# Reading side-chain replacements in a nanobody against OB1501

The surface this nanobody covers on OB1501, a putative bacterial regulatory protein, is built largely from loops. It includes a cluster of arginines, a glutamate, a glutamine and a small hydrophobic patch. The effects on binding described here are plausible, but they and the structures behind them are computed, not measured.

Target sequence: MNLSLINIGFGNVVSANRIISIVSPESAPIKRIITVARDNNKLVDATYGRRTRAVIITDSDHVVLSAVQPETVGQRVISNDEISDE

Starting nanobody sequence: EVQLVESGGRLVRTGGSLRLSCAASGDISNIYDMGWFRQAPGKEREVVAEIHISDGSTWHADFVKGRFTISRDNAKNTVYLQMNSLKPEDTAVYYCAALEKGSDGLNLDHWGQGTQVTVSS

The two are predicted to dock like this:
């Protein structure tokens, strides 16, 4: 199994093969997912106070919030070669 | 090339109201979000509010919730910041900024020159 890490902003990374979905935070169902994850200590807020743009749902039911655009996170997953954080 | 021009900053009293405008021009077809940032002397620049261009959804920092409202006039490519119940700590240069599709959200791609807001006690 190949380990691939993708940059989700502010020097943070997530394992590409543990991601189930990457979605926008704007709909009520997704906001409920965020709330449930927070209440269960499974929310990882990687936004550093910036607007959440991507909600990353993982196979451990952890929910990761990122200020990086969902499309950009998805493109990084597809490439597998892109580790842009220095 | 995208150009952003802010206007509306001035001196107002505590408790007063002010509306800032940001006119966007140029090649704006690829803009994902627009927003307002501010920087007070000796402080880091901080995000105030943002608006998503495709669906108009908005976001406001906690320190301005209930007082400031970001909005957009699609016909004029103009974003506004309505600022109510102003406090002296709101004194800062306010910047309009824009994020292009496909870039990350950490550094906005385009910035205006800023407009000064001063709130007297």
């Amino acid at each position: 199994m190949n380990l691939s890490l993708i940059n989700i902003g502010f020097g943070n990374v997530v394992s590409a093969n543990r991601i189930i979905s990457i979605v926008s935070p704007e709909s009520a169902p997704i906001k409920r997912i965020i709330t449930v994850a927070r209440d269960n200590n499974k929310l990882v807020d990687a936004t550093y106070g910036r607007r959440t743009r991507a909600v990353i749902i993982t196979d451990s039911d952890h929910v990761v919030l990122s200020a990086v655009q969902p499309e950009t996170v998805g493109q990084r997953v597809i490439s597998n070669d892109e580790i842009s954080d220095e | 090339e995208v150009q952003l021009v802010e206007s509306g900053g001035r001196l107002v009293r505590t408790g007063g109201s002010l509306r800032l405008s940001c006119a966007a021009s140029g090649d704006i077809s690829n803009i994902y979000d627009m927003g307002w940032f501010r920087q007070a002397p000796g402080k880091e620049r901080e995000v105030v509010a943002e608006i998503h261009i495709s669906d108009g959804s908005t976001w406001h920092a906690d320190f301005v919730k209930g007082r400031f409202t970001i909005s957009r006039d699609n016909a004029k490519n103009t974003v506004y910041l309505q600022m109510n119940s102003l406090k002296p700590e709101d004194t800062a240069v306010y910047y309009c900024a824009a994020l292009e599709k496909g870039s990350d959200g950490l550094n906005l791609d385009h910035w205006g020159q800023g407009t000064q807001v001063t709130v007297s006690s």

Numbering runs sequentially along each chain and follows no antibody scheme. At the start, the binder's Asp33 in CDR1 and Glu50 in CDR2 face the target's Arg50, Arg51 and Arg53, while CDR3 runs past target Gln69. Each variant makes one replacement in the best design so far and is compared with that design.

## 1. Binder position 102

With valine in place of Gly102, predicted binding weakens. This CDR3 glycine hydrogen-bonds through its backbone to the target's Gln69 and Thr72. The valine variant cannot be placed reliably on the target, so its contacts are unknown. A branched side chain may restrict a backbone shape that glycine adopts easily. Gly102 stays.

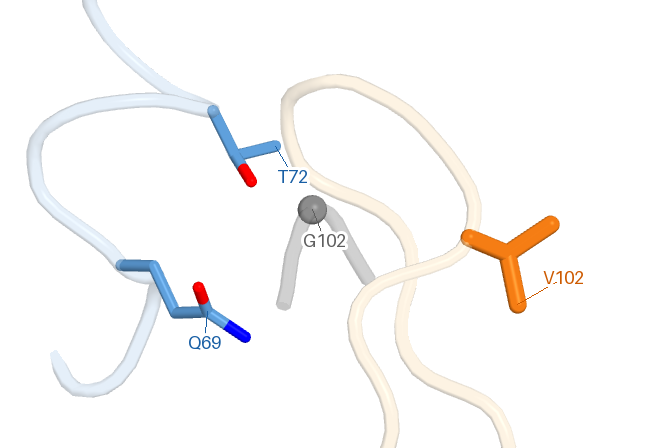
Valine in place of Gly102, overlaid on the earlier design's pose, with the old side chain gray, the new one orange, and target Gln69 and Thr72 blue. Dashes in these pictures mark polar contacts in a single prediction; some don't hold up in repeat predictions, and the text doesn't count them.

## 2. Binder position 55

This variant has serine in place of Asp55 and is predicted to bind more strongly than the best design so far. The CDR2 aspartate only grazes the target's Glu26, whereas serine hydrogen-bonds to it. Nearby, binder His52 gains packing against Glu26, and binder Ser57 loses its hydrogen bond to target Arg51. Offering the glutamate a hydroxyl instead of another negative charge probably explains the gain. Ser55 is carried forward.

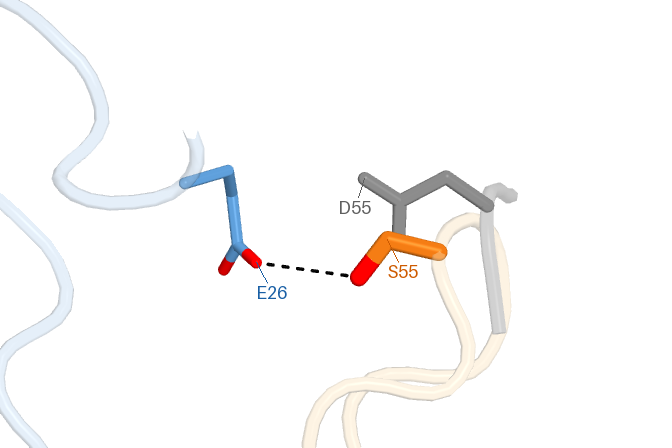
Serine in place of Asp55, shown with target Glu26.

## 3. Binder position 33

When tyrosine is present in place of Asp33, the binder's hold is expected to loosen sharply. The CDR1 aspartate forms salt bridges with the target's Arg51 and Arg53, and no dependable bound arrangement emerges with tyrosine. A bulky, neutral ring probably cannot stand in for a compact carboxylate beside these arginines. Asp33 is kept.

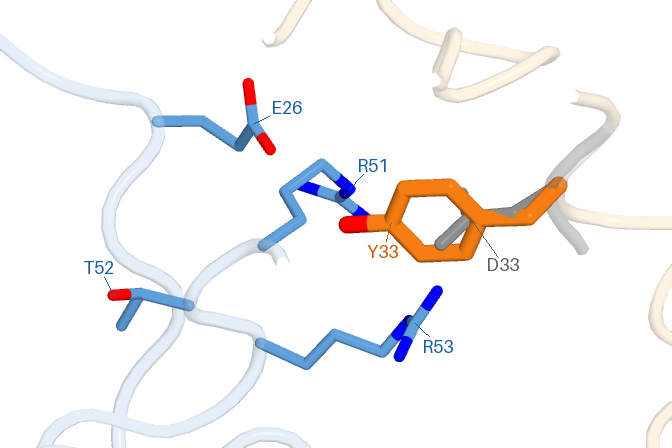
Tyrosine in place of Asp33, overlaid on the earlier pose, with target Glu26, Arg51, Thr52 and Arg53.

## 4. Binder position 52

With glutamine in place of His52, modelled binding weakens. The CDR2 histidine rests against the target's Glu26 and Arg51 and hydrogen-bonds to the arginine, while glutamine hardly reaches either. Glutamine can form hydrogen bonds too, so the result suggests that the ring's shape matters as well as its polarity. His52 remains.

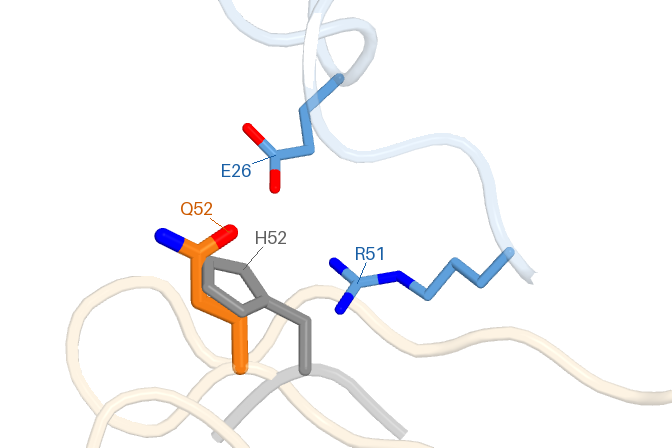
Glutamine in place of His52, shown with target Glu26 and Arg51.

## 5. Binder position 32

The variant with leucine in place of Tyr32 is predicted to bind far more weakly than the best design so far. This CDR1 tyrosine lies against the target's Arg53 and Gln69; with leucine, the binder's placement becomes uncertain. Arginine and glutamine both end in flat groups, which may suit tyrosine better than a branched aliphatic chain. Tyr32 stays.

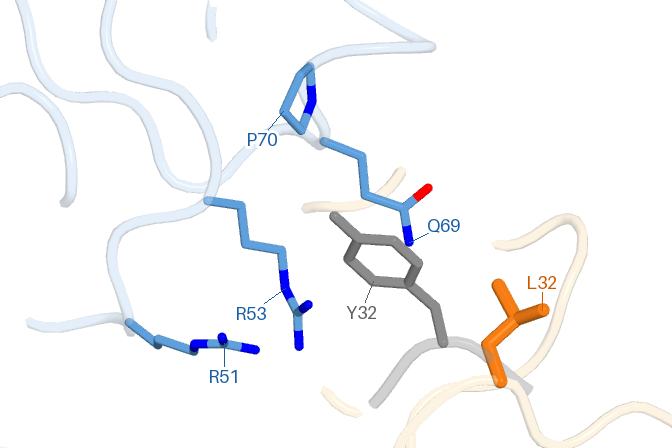
Leucine in place of Tyr32, shown with target Arg51, Arg53, Gln69 and Pro70.

## 6. Binder position 108

Provided isoleucine is present in place of Leu108, the binder's hold is expected to tighten greatly. Either side chain at this CDR3 position only brushes the target's Arg50, so direct contact does not explain the gain.

Elsewhere, binder Gly105 gains a backbone-to-backbone hydrogen bond with target Gln69. The binder's Gly102 and Ser103 lose their backbone bonds to target Thr72, and its His52 no longer rests on target Glu26. Isoleucine branches closer to the backbone than leucine and may act by shifting the loop. Ile108 is carried forward with Ser55.

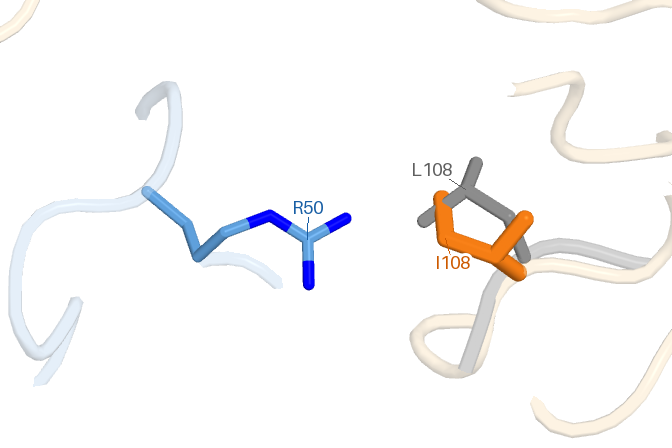
Isoleucine in place of Leu108, shown with target Arg50.

## 7. Binder position 105

With proline in place of Gly105, predicted binding weakens. The backbone bond from this CDR3 position to target Gln69 disappears. Proline instead nestles against the target's Phe10, Ala67 and Val68 and makes a backbone hydrogen bond to Arg50.

Binder Ser103 gains a backbone bond to target Gln69, but binder Asp104 loses its own to target Arg76, and binder Leu106 leaves Ala67 and Val68. Rigid and lacking a backbone NH, proline seems to win its contacts at its neighbours' expense. Gly105 is kept.

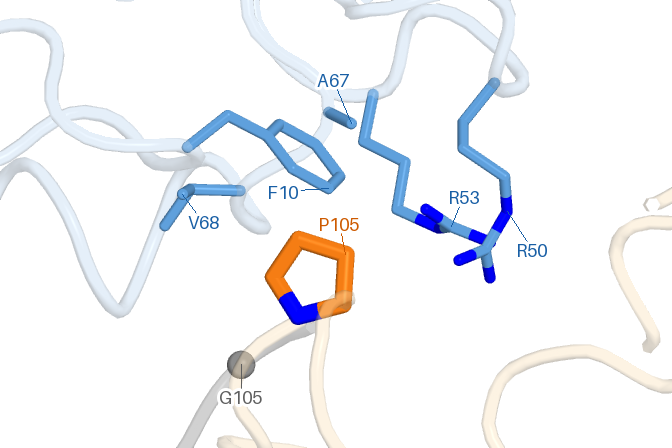
Proline in place of Gly105, with the old binder overlaid on the new pose beside target Phe10, Arg50, Arg53, Ala67 and Val68.

## 8. Binder position 55

Evaluated with asparagine in place of Ser55, the nanobody is predicted to bind much more weakly than the best design so far. Serine's hydrogen bond to target Glu26 gives way to a marginal contact. Because asparagine is neutral, serine's earlier advantage over aspartate probably involves the well-placed hydroxyl and not just the removal of charge. Ser55 stays.

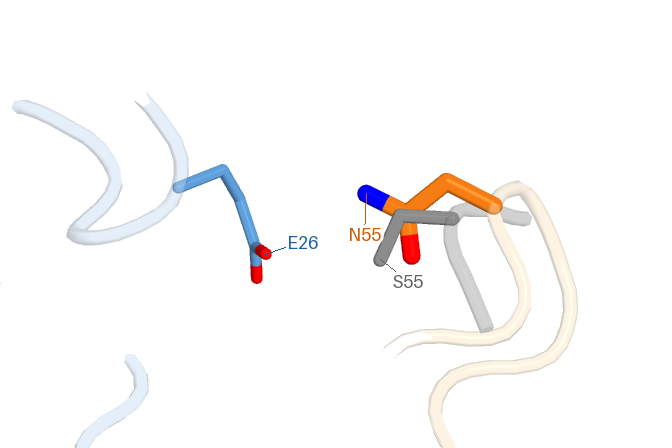
Asparagine in place of Ser55, shown with target Glu26.

## 9. Binder position 57

If arginine stands in place of Ser57, the binder's hold is expected to loosen greatly. This CDR2 serine hydrogen-bonds to target Glu26. Arginine lies against that glutamate and bonds to its backbone, but also approaches the target's positively charged Lys31.

Although CDR3 gains backbone bonds to target Gln69 and Thr72, binder Val47 loses its packing against target Arg50. Binder Glu50 also loses its salt bridge to Arg50 and its bond to the Arg51 backbone. Repulsion and disruption plausibly outweigh the gains, and Ser57 remains.

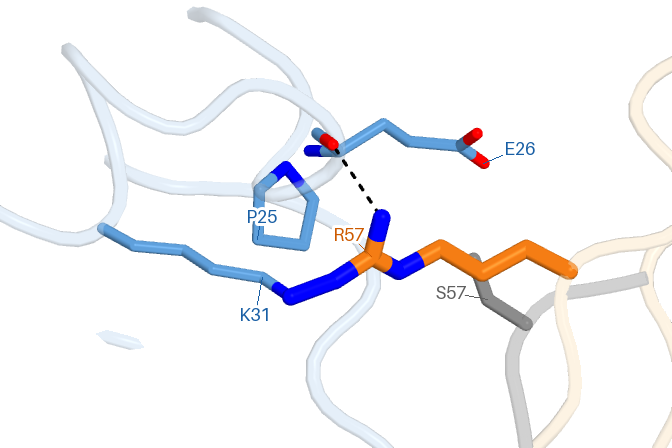
Arginine in place of Ser57, shown with target Pro25, Glu26 and Lys31.

## 10. Binder position 52

With asparagine in place of His52, computed binding weakens greatly. Histidine both presses against target Arg51 and hydrogen-bonds to it, whereas asparagine scarcely meets it. New packing between binder Leu99 and target Gln69 does not appear to compensate. As with glutamine, an amide seems a poor substitute for the ring, and His52 is kept.

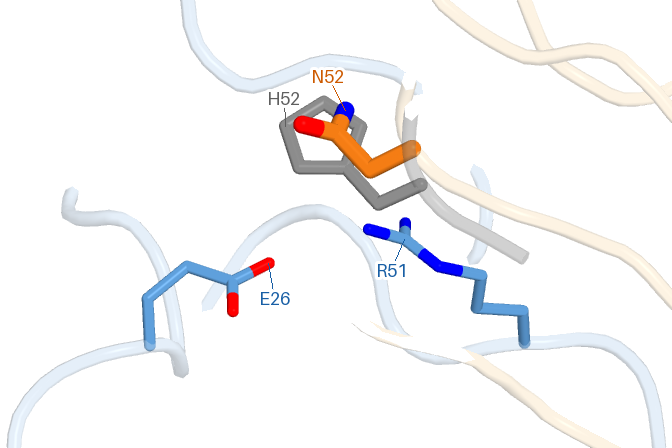
Asparagine in place of His52, shown with target Glu26 and Arg51.

## 11. Binder position 55

This variant restores aspartate in place of Ser55 and is predicted to bind far more weakly than the best design so far. The hydrogen bond to target Glu26 is lost, leaving like charges near each other.

Binder Glu50 loses its salt bridge to target Arg50 and its bond to the Arg51 backbone, and binder His52 loses its packing there. The binder's Ser57 and Gly102 gain hydrogen bonds to target Arg51 and Thr72, respectively, but these apparently fall short. Ser55 stays.

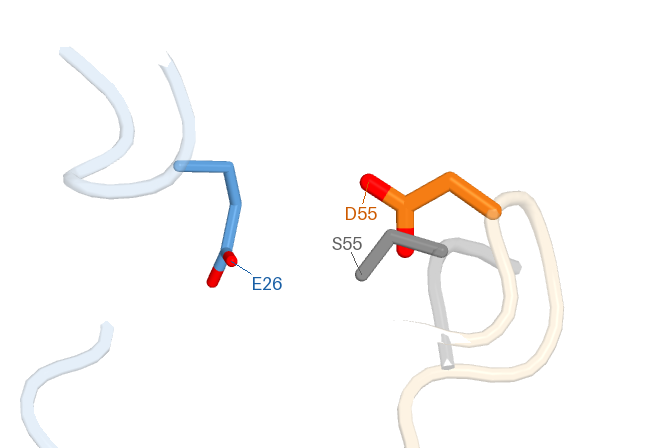
Aspartate in place of Ser55, shown with target Glu26.

## 12. Binder position 59

Provided histidine is present in place of Trp59, the binder's hold is expected to tighten. The CDR2 tryptophan leans on the target's Gly49, Arg50 and Arg51. Histidine keeps the packing against the arginines and adds a hydrogen bond to the Gly49 backbone. The smaller, more polar ring may be a closer match for this loop. His59 is carried forward with Ser55 and Ile108.

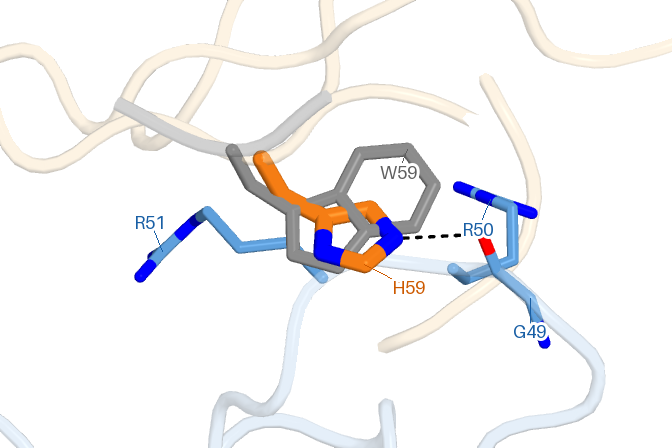
Histidine in place of Trp59, shown with target Gly49, Arg50 and Arg51.

## 13. Binder position 32

With phenylalanine in place of Tyr32, predicted binding weakens sharply. Both rings lie against the target's Arg53 and Gln69, so local contacts do not explain why the hydroxyl matters.

Farther off, binder Asp104 and Gly105 lose their backbone bonds to target Arg76 and Gln69, respectively. New ones link binder Ser103 to Gln69 and Gly105 to target Arg50, and binder His52 settles against target Glu26. This rearrangement may be costly. Tyr32 remains.

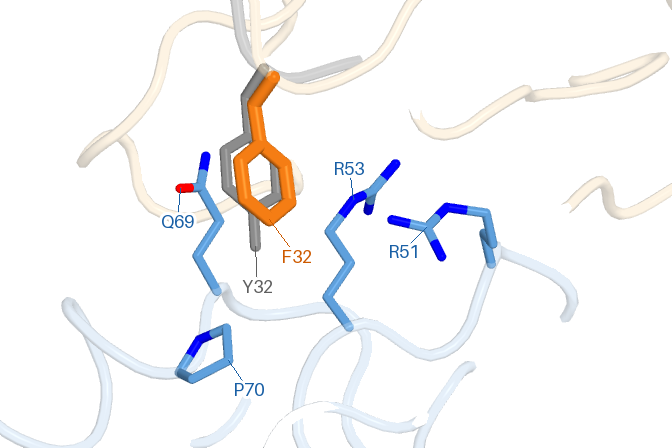
Phenylalanine in place of Tyr32, shown with target Arg51, Arg53, Gln69 and Pro70.

## 14. Binder position 58

Evaluated with tyrosine in place of Thr58, the nanobody is predicted to bind about as strongly as the best design so far. Either residue at this CDR2 position only skims target Arg51, which may be why the extra bulk is tolerated. Binder His52 loses its hydrogen bond to Arg51, and binder His59 its packing against target Arg50, at no evident cost. With no clear gain, Thr58 stays.

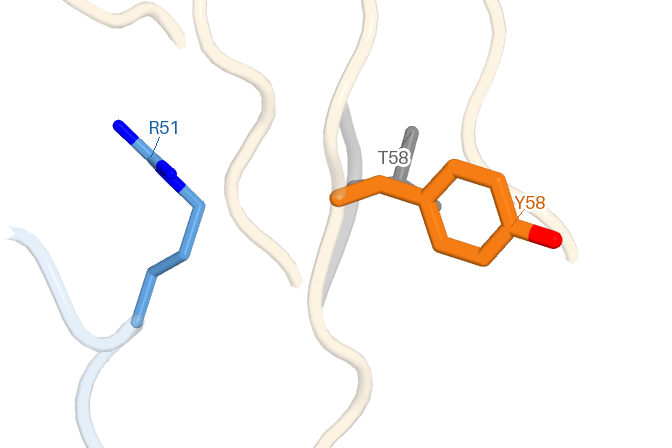
Tyrosine in place of Thr58, shown with target Arg51.

## 15. Binder position 33

When tyrosine is again put in place of Asp33, the binder's hold is expected to loosen greatly. Tyrosine cannot supply aspartate's salt bridges to target Arg51 and Arg53, and once more no trustworthy complex emerges. The binder now carries Ile108 and His59, but these do not seem to offset the missing carboxylate. Asp33 is kept.

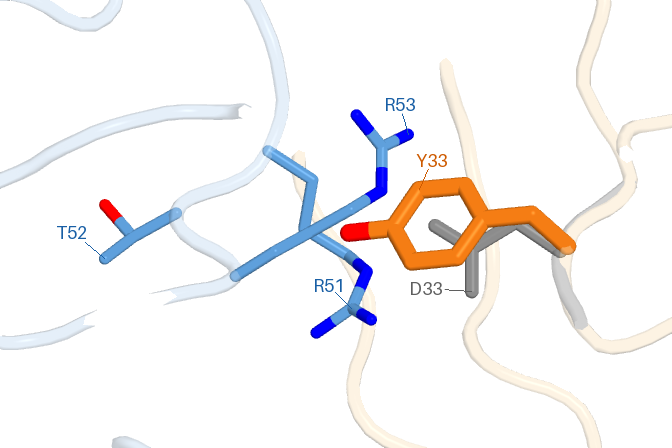
Tyrosine in place of Asp33, overlaid on the earlier pose, with target Arg51, Thr52 and Arg53.

## 16. Binder position 50

With valine in place of Glu50, modelled binding weakens greatly. This CDR2 glutamate forms salt bridges with the target's Arg50 and Arg53, lies against Arg50 and Arg51, and hydrogen-bonds to the Arg51 backbone. How the valine variant would sit is unresolved, but a short, nonpolar side chain offers neither the charge nor the hydrogen bond, which probably accounts for the loss. Glu50 remains.

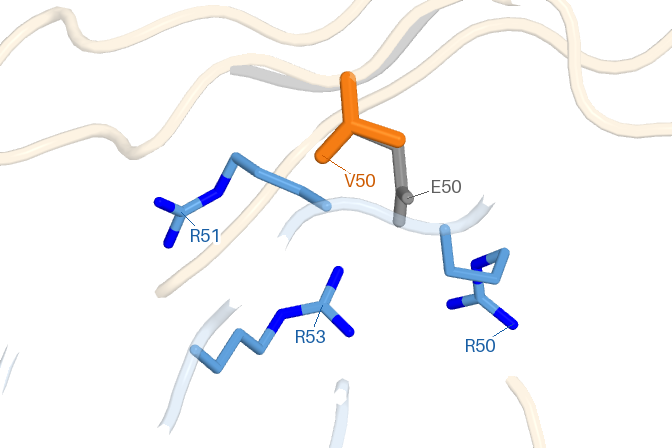
Valine in place of Glu50, overlaid on the earlier pose, with target Arg50, Arg51 and Arg53.

## The resulting design

The best design overall has serine in place of Asp55, histidine in place of Trp59 and isoleucine in place of Leu108. It is predicted to bind far more strongly than the starting nanobody, and its interface is modelled with confidence.

Final nanobody sequence: EVQLVESGGRLVRTGGSLRLSCAASGDISNIYDMGWFRQAPGKEREVVAEIHISSGSTHHADFVKGRFTISRDNAKNTVYLQMNSLKPEDTAVYYCAALEKGSDGLNIDHWGQGTQVTVSS

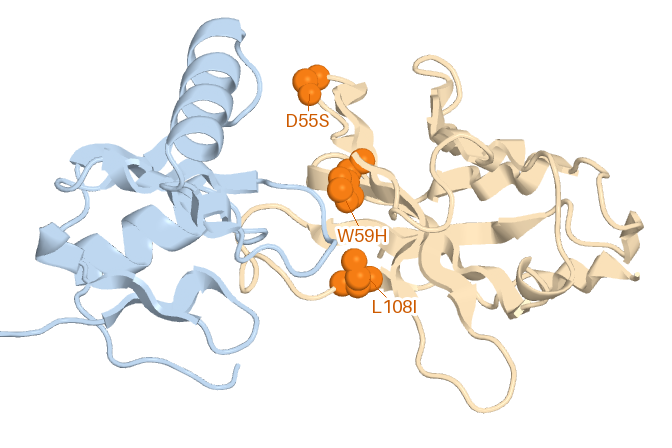
The whole final complex, with the target pale blue, the binder pale orange and the side chains that differ from the start as orange spheres.

## What this target wants from a binder

The predictions favor acidic side chains at binder positions 33 and 50, facing the target's arginine cluster. Around them they favor particular rings: tyrosine at 32 and histidine at 52 and 59. The binder's framework residues Phe37 and Val47 also rest against target Arg50, though neither is varied here.

Opposite target Glu26, the preference is for small hydrogen-bond donors, with serine at binder positions 55 and 57. In CDR3, the predictions favor glycine at 102 and 105, where the backbone bonds to target Gln69, and isoleucine at 108, whose benefit appears indirect. Binder Leu106, also unvaried, covers the hydrophobic patch of target Phe10, Ala67 and Val68.

The same predictions argue against trading either acid for a hydrophobic or aromatic residue, stiffening those CDR3 glycines, or bringing a positive charge close to target Lys31. They also disfavor aspartate or asparagine at binder position 55, amides at 52, and leucine or even phenylalanine at 32.